# Mutating a minibinder against a Saccharibacillus DUF3024 protein

The target is a DUF3024 domain-containing protein from Saccharibacillus: MDTLTAKRMEALLRGYIAEKIPPSMRTAVRLVYKMEEDRVTLTEERPEPPQYGWTGKDLAQFRLEQGAWSLYAKDETGQWTMAESLAPRHDFEDQLEQFELDPAGLFWK

The starting binder is a helical design of 83 residues: SEEVRRLQAMREDLLKEAREILKNPKKSRMKRRALESVREYLRRVTEGIIAEHPEEVREEYKKLMAFLEELLKKIEEREAAAQ

Co-folded model of the target and the binder:
Amino acid sequence: MDTLTAKRMEALLRGYIAEKIPPSMRTAVRLVYKMEEDRVTLTEERPEPPQYGWTGKDLAQFRLEQGAWSLYAKDETGQWTMAESLAPRHDFEDQLEQFELDPAGLFWK
Amino acid sequence: SEEVRRLQAMREDLLKEAREILKNPKKSRMKRRALESVREYLRRVTEGIIAEHPEEVREEYKKLMAFLEELLKKIEEREAAAQ
Repeated sequence: MDTLTAKRMEALLRGYIAEKIPPSMRTAVRLVYKMEEDRVTLTEERPEPPQYGWTGKDLAQFRLEQGAWSLYAKDETGQWTMAESLAPRHDFEDQLEQFELDPAGLFWK
Repeated sequence: SEEVRRLQAMREDLLKEAREILKNPKKSRMKRRALESVREYLRRVTEGIIAEHPEEVREEYKKLMAFLEELLKKIEEREAAAQ
């Protein structure tokens, strides 16, 4: 994807993350994203005292396929599987909304 | 202290988030999971490294964990009643 589109998506993702987890709770949990050429991976991170650092759990991956965004969830084997109940969407923000609502309970288990 | 103020701010946010979950549980899966993540964090601190904190701070962690457990119990009761 082009640079302008990537910058718009990063701004959207940062705004989403900031709105969903209050600042005072961010010592206990945070959402992070990794943006690549054709995909965005969302990961929930938690500290696990007494050890230092953050442990991640992948929640969802948005993949740009044939001009539309498809949503993937991890199956029981740890592999990415397309969420067949969610149709691909041209607008990334539409898919982010479906991830939030999670009507089939695939991402927020 | 600074840590006590941080924990008190967390208490206020936990209450606010729990109230939002109770208003609309089906649209609050993410918030619900965030509260569970905070519970696990507090459990680890109170069972693991709590002795590294001053007594005032240790008491605030314990109060906050008990408060969060009460909030989650209310949410669970609401979810059970909706079944």

The site includes a largely helical target stretch from K20 to V29, where I21, P22, M25, A28 and V29 offer nonpolar surface. It also takes in target E44 to P50, with charged side chains and prolines, and target E100 to K109, with acidic groups and the aromatic W108. Binder helix 1 lies along target P22 to T27, while helix 2 reaches all three regions.

Every structure and effect on binding here is computed, not measured. Residues belong to the binder unless labelled as the target's, and the working design is the best one so far.

## R6Y, L35T and V45M

Where R6Y, L35T and V45M are made, predicted affinity drops sharply. R6 hydrogen-bonds to target T27, which tyrosine only grazes. Positions 35 and 45 have marginal contact before and after, so the lost bond is a plausible cause, though it is not isolated.

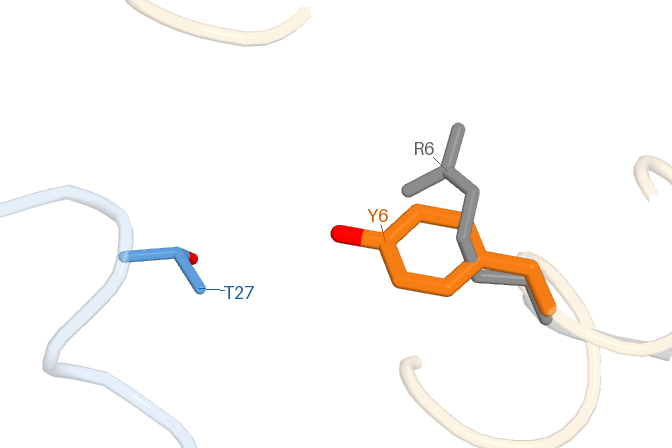
R6Y near target T27, with the old binder laid onto the new pose, the old side chain gray, the new one orange and target residues blue. Throughout, dashed lines are the polar contacts of just the one model drawn; the discussion ignores those that don't recur across predictions.

## M10F, P25H, S37G and Y61F

In terms of predicted binding, M10F, P25H, S37G and Y61F make the binder far inferior to the working design. M10 rests against target S24 and M25, and S37 against target V29 and R46, but the mutant cannot be placed reliably. Glycine may weaken helix 2, and positions 25 and 61, which lack steady target contact, could affect the fold.

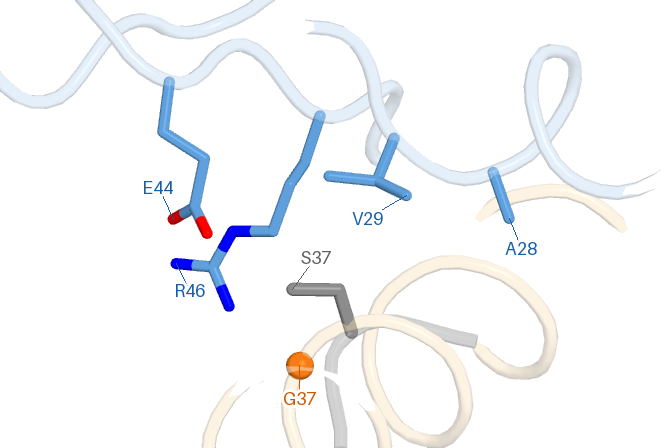
S37G beside target A28, V29, E44 and R46, with the mutant laid onto the earlier pose.

## M10Y, E17L and R29M

The M10Y, E17L, R29M mutant's computed affinity sinks far below that of the working design. No dependable binding geometry emerges. Beforehand, M10 and E17 cover target P22, S24 and M25, while R29 lies against target W108 and hydrogen-bonds to the backbone of target D102. A methionine side chain cannot donate that bond, which may contribute.

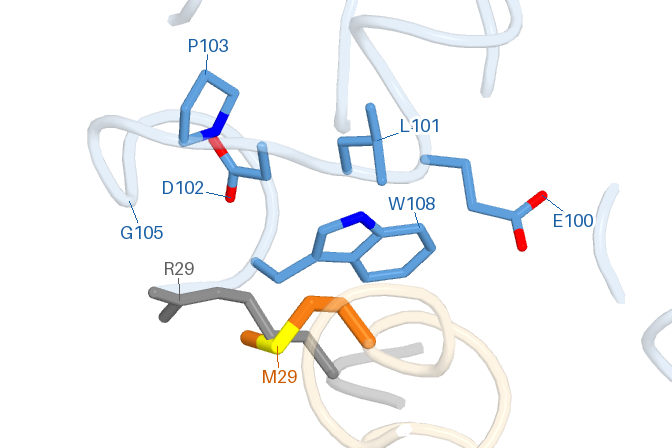
R29M among target E100 to P103, G105 and W108.

## M65R

With M65R, predicted affinity climbs, and this mutant becomes the working design. Position 65 is in helix 3, where neither side chain keeps contact with the target. Elsewhere, S37 gains a hydrogen bond to target R46 and I49 settles against target P49, so the benefit appears indirect.

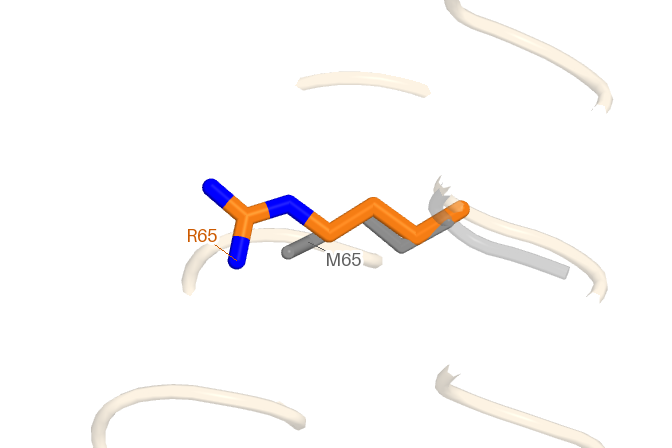
M65R, with no target residue close enough to draw.

## A9K

For binding the target, A9K is predicted to leave the binder inferior to the working design. Both side chains only brush target S24 from helix 1. Farther away, S37 loses its packing against target R46, while Y41 and R44 switch partners. The local contacts do not explain the decline.

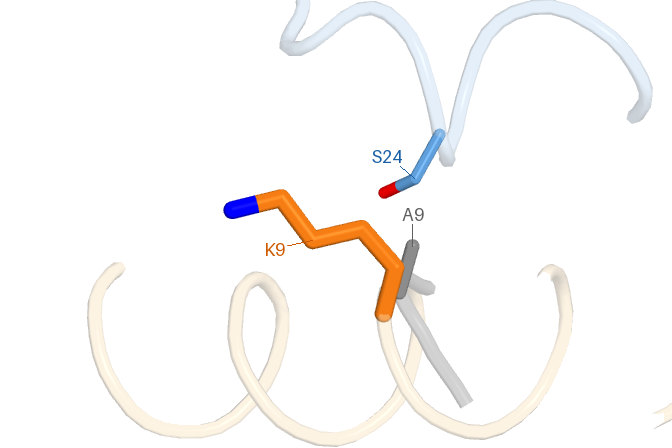
A9K beside target S24.

## E17A, K31R and S37A

The E17A, K31R, S37A mutant's modelled affinity rises above that of the working design, so all three mutations carry forward. Unlike the lysine, R31 engages the target, forming a salt bridge with target E19 and leaning on target K20 despite their like charges. A37 keeps contact with target V29 and R46 without serine's hydrogen bonds, and A17 gives up target P22.

The new bridge and alanine's preference for helices could both help. K27 also gains a salt bridge to target E97, and no single mutation can take the credit.

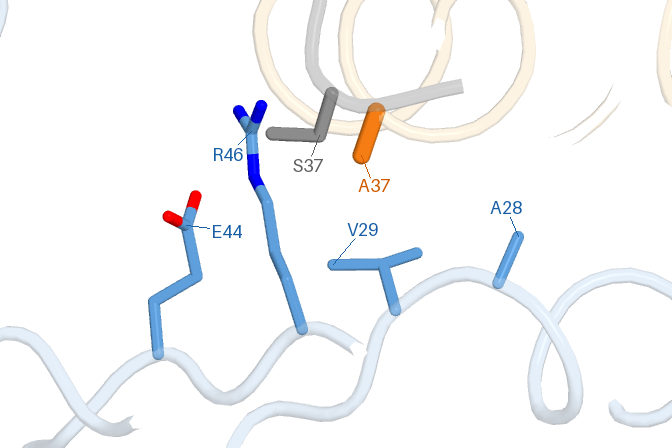
S37A facing target A28, V29, E44 and R46.

## R29H, A37I and Y41R

Where R29H, A37I and Y41R are made, expected affinity falls steeply. R29 spans target E100, L101, D102 and W108; the shorter histidine retains only the tryptophan contact and a backbone bond to target E100. I37 adds contact with target A28, while R41 loses the tyrosine's contact with target T27. The losses at 29 and 41 plausibly dominate.

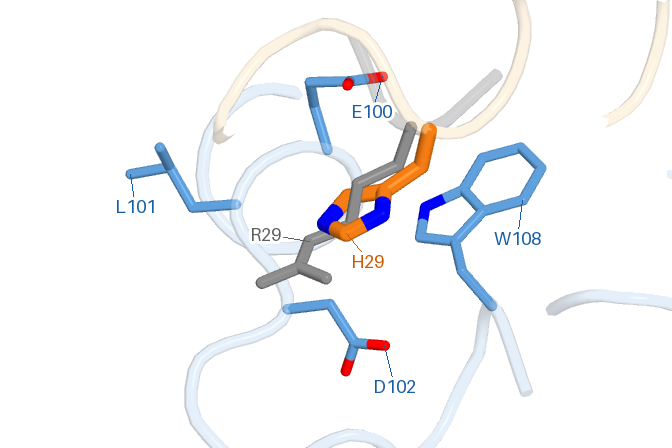
R29H near target E100, L101, D102 and W108.

## K27E, R31Q and R44H

In terms of computed binding, K27E, R31Q and R44H leave the binder behind the working design. Positions 27 and 31 lose their salt bridges to target E97 and E19, and H44 lacks arginine's hydrogen bond to the backbone of target P47. Removing positive charge near acidic target residues is a likely cost.

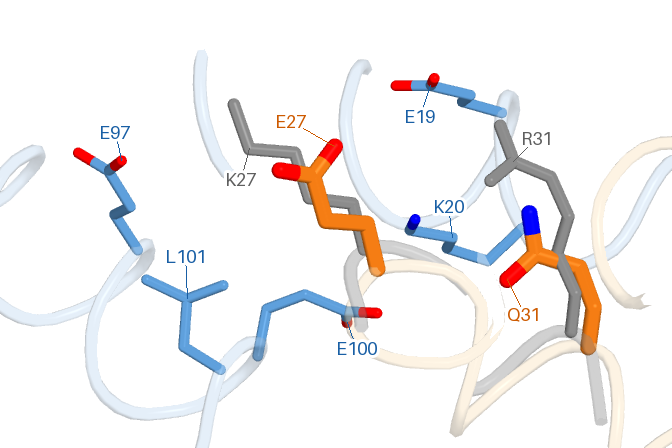
K27E and R31Q with target E19, K20, E97, E100 and L101.

## M10F, K27V, S28T and I49K

The M10F, K27V, S28T, I49K mutant's predicted affinity lands far below that of the working design. F10 adds contact with target M25, but V27 loses the bridge to target E97, T28 loses a backbone bond to target E100, and K49 scarcely reaches target P49. The extra nonpolar contact apparently cannot offset these losses.

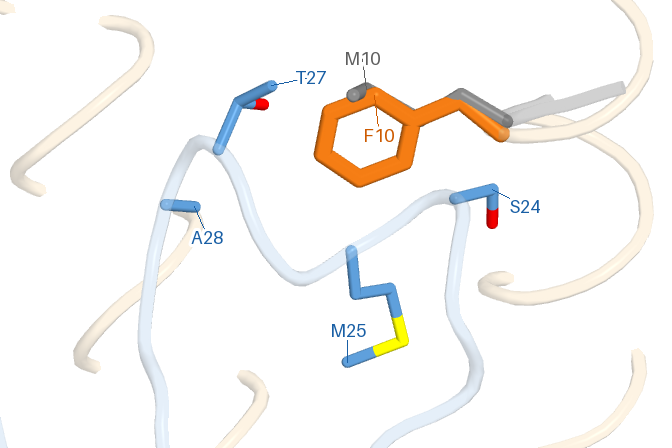
M10F beside target S24, M25, T27 and A28.

## M30V, R31Q and I50Y

With M30V, R31Q and I50Y, modelled affinity plunges. The mutant's placement is uncertain, so only the old contacts offer clues. M30 nestles among target K20, I21, L31 and W108, a space that short, branched valine may fill poorly. Glutamine cannot reproduce R31's salt bridge, and I50 has little target contact to lose.

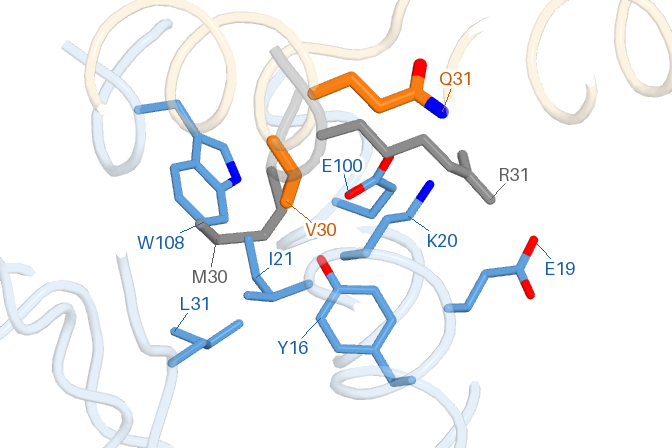
M30V and R31Q among target Y16, E19, K20, I21, L31, E100 and W108.

## R33Q, V38W, R44Y and I49W

For target binding, R33Q, V38W, R44Y and I49W are predicted to make the binder much poorer than the working design. No trustworthy complex results. Glutamine removes the charge that pairs R33 with target E44, and tryptophan may be too bulky where V38 meets target M25 and A28. R44 and I49, both against target P49, also give way to large rings.

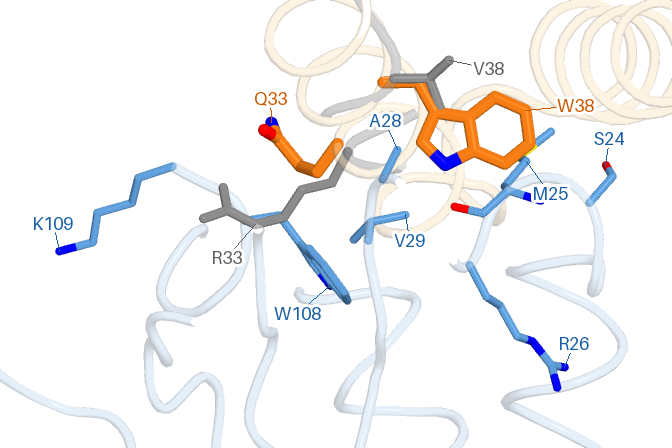
R33Q and V38W near target M25, A28, V29, W108 and K109, with the mutant laid onto the earlier pose.

## L14F, R31Q, E36K and A37Y

The L14F, R31Q, E36K, A37Y mutant's expected affinity sinks far beneath that of the working design. F14 still meets target M25, position 36 stays off the interface, and Y37 gains a hydrogen bond to target E44. However, Q31 loses the bridge to target E19, and M30 its backbone bond to target E100. These contacts only partly explain so large a drop.

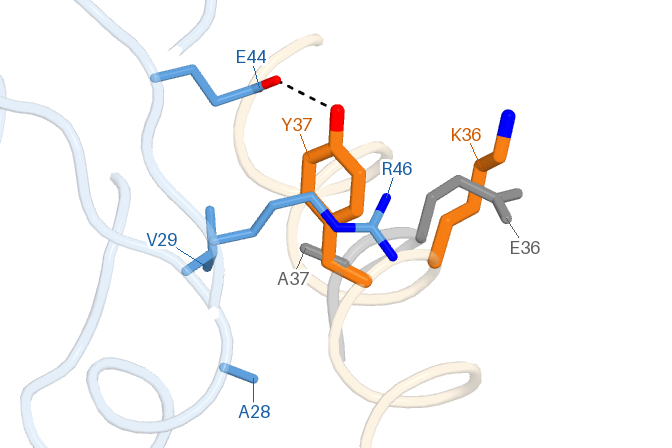
A37Y and E36K with target A28, V29, E44 and R46.

## A9K, A17M, R33K and A34L

Where A9K, A17M, R33K and A34L are made, predicted affinity climbs, giving a new working design. L34 fits against target I21, V29 and W108, where alanine has at most glancing contact. M17 now rests on target M25 and K9 on target S24. K33 gives up the bridge to target E44 but avoids arginine's closeness to target R46 and K57, lying instead along target W108 and K109.

Better nonpolar filling is a reasonable explanation, especially as K27 loses its salt bridge here. A9K is unfavorable alone in an earlier background, so it may be a passenger.

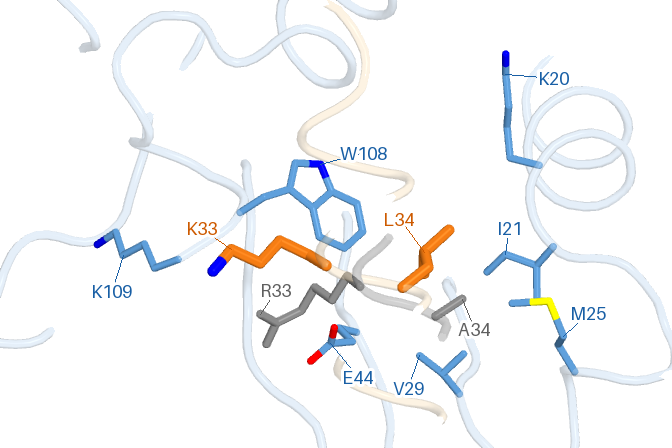
R33K and A34L among target K20, I21, M25, V29, E44, W108 and K109.

## R6A, Y41W and I50A

In terms of modelled binding, R6A, Y41W and I50A put the binder far behind the working design. Its position on the target becomes unclear. R6 and Y41 both hydrogen-bond to target T27, and I50 covers target P47 and P49. Trimming two side chains and removing the tyrosine hydroxyl probably loosens this end of the interface.

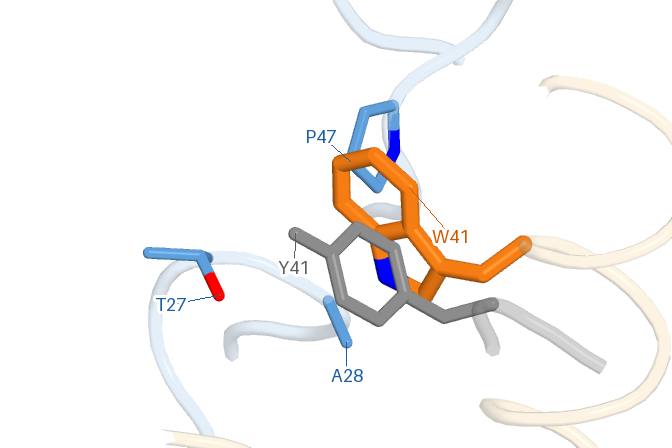
Y41W beside target T27, A28 and P47.

## K27Y, R29N, I49L and I50M

The K27Y, R29N, I49L, I50M mutant's computed affinity falls far below that of the working design. It has no reliable docked arrangement. Asparagine is neutral and probably too short to replace R29, which now forms a salt bridge with target D102 and bonds to the backbone of target W108. The other mutations alter residues touching target L101, P47 and P49.

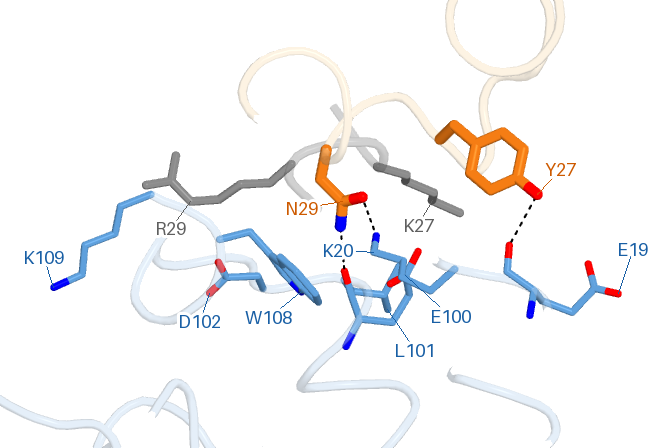
R29N and K27Y near target K20, E100, L101, D102 and W108.

## K9N, R29Y, M30Y and Y41I

With K9N, R29Y, M30Y and Y41I, predicted affinity drops heavily. The new contacts cannot be assigned with confidence. Rigid rings replace the flexible R29 and M30 around target W108, isoleucine cannot supply Y41's hydrogen bond to target T27, and position 9 shortens beside target S24. Any of these could contribute.

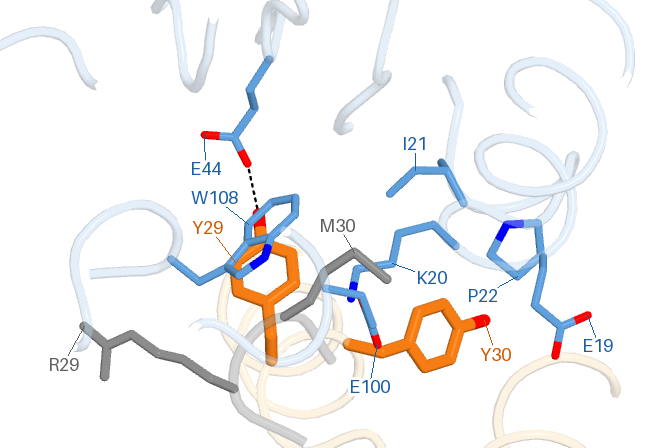
R29Y and M30Y near target K20, I21, E100 and W108.

## The resulting design and what this target wants

The best design comes from the A9K, A17M, R33K, A34L mutant and is predicted to bind far better than the start. Relative to that start, it carries A9K, E17M, K31R, R33K, A34L, S37A and M65R.

Its sequence is: SEEVRRLQKMREDLLKMAREILKNPKKSRMRRKLLEAVREYLRRVTEGIIAEHPEEVREEYKKLRAFLEELLKKIEEREAAAQ

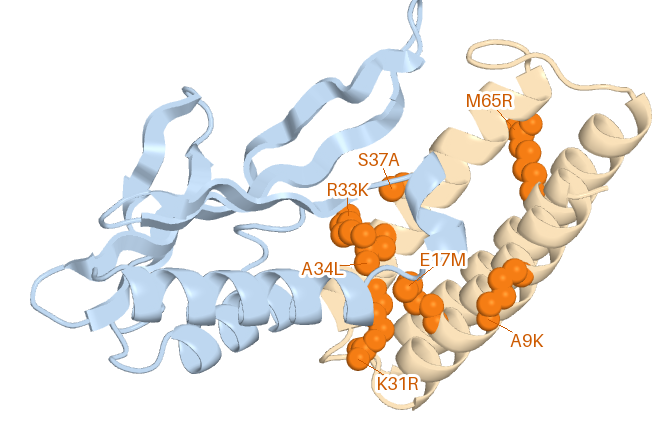
The final complex, with the target pale blue, the binder pale orange and side chains that differ from the start as orange spheres.

The predictions favor a nonpolar center: M10, L14, M17 and V38 around target M25, L34 against target I21, V29 and W108, and flexible M30 beside that tryptophan. Small, helix-friendly alanine appears to suit position 37.

Around that center, they favor long, positive side chains at 29 and 31, which end up paired with target D102 and E100. At the other end, they favor hydrogen bonds from R6 and Y41 to target T27, R44 paired with target E48, and isoleucines at 49 and 50 against the target's prolines. R65 helps without steady target contact.

The predictions argue against replacing R29, M30 or Y41, neutralizing R31, putting aromatics at 10 or 38, or using glycine or bulky residues at 37. Each of those warnings comes from combined mutations, so it is firmest where losses recur, above all at position 29.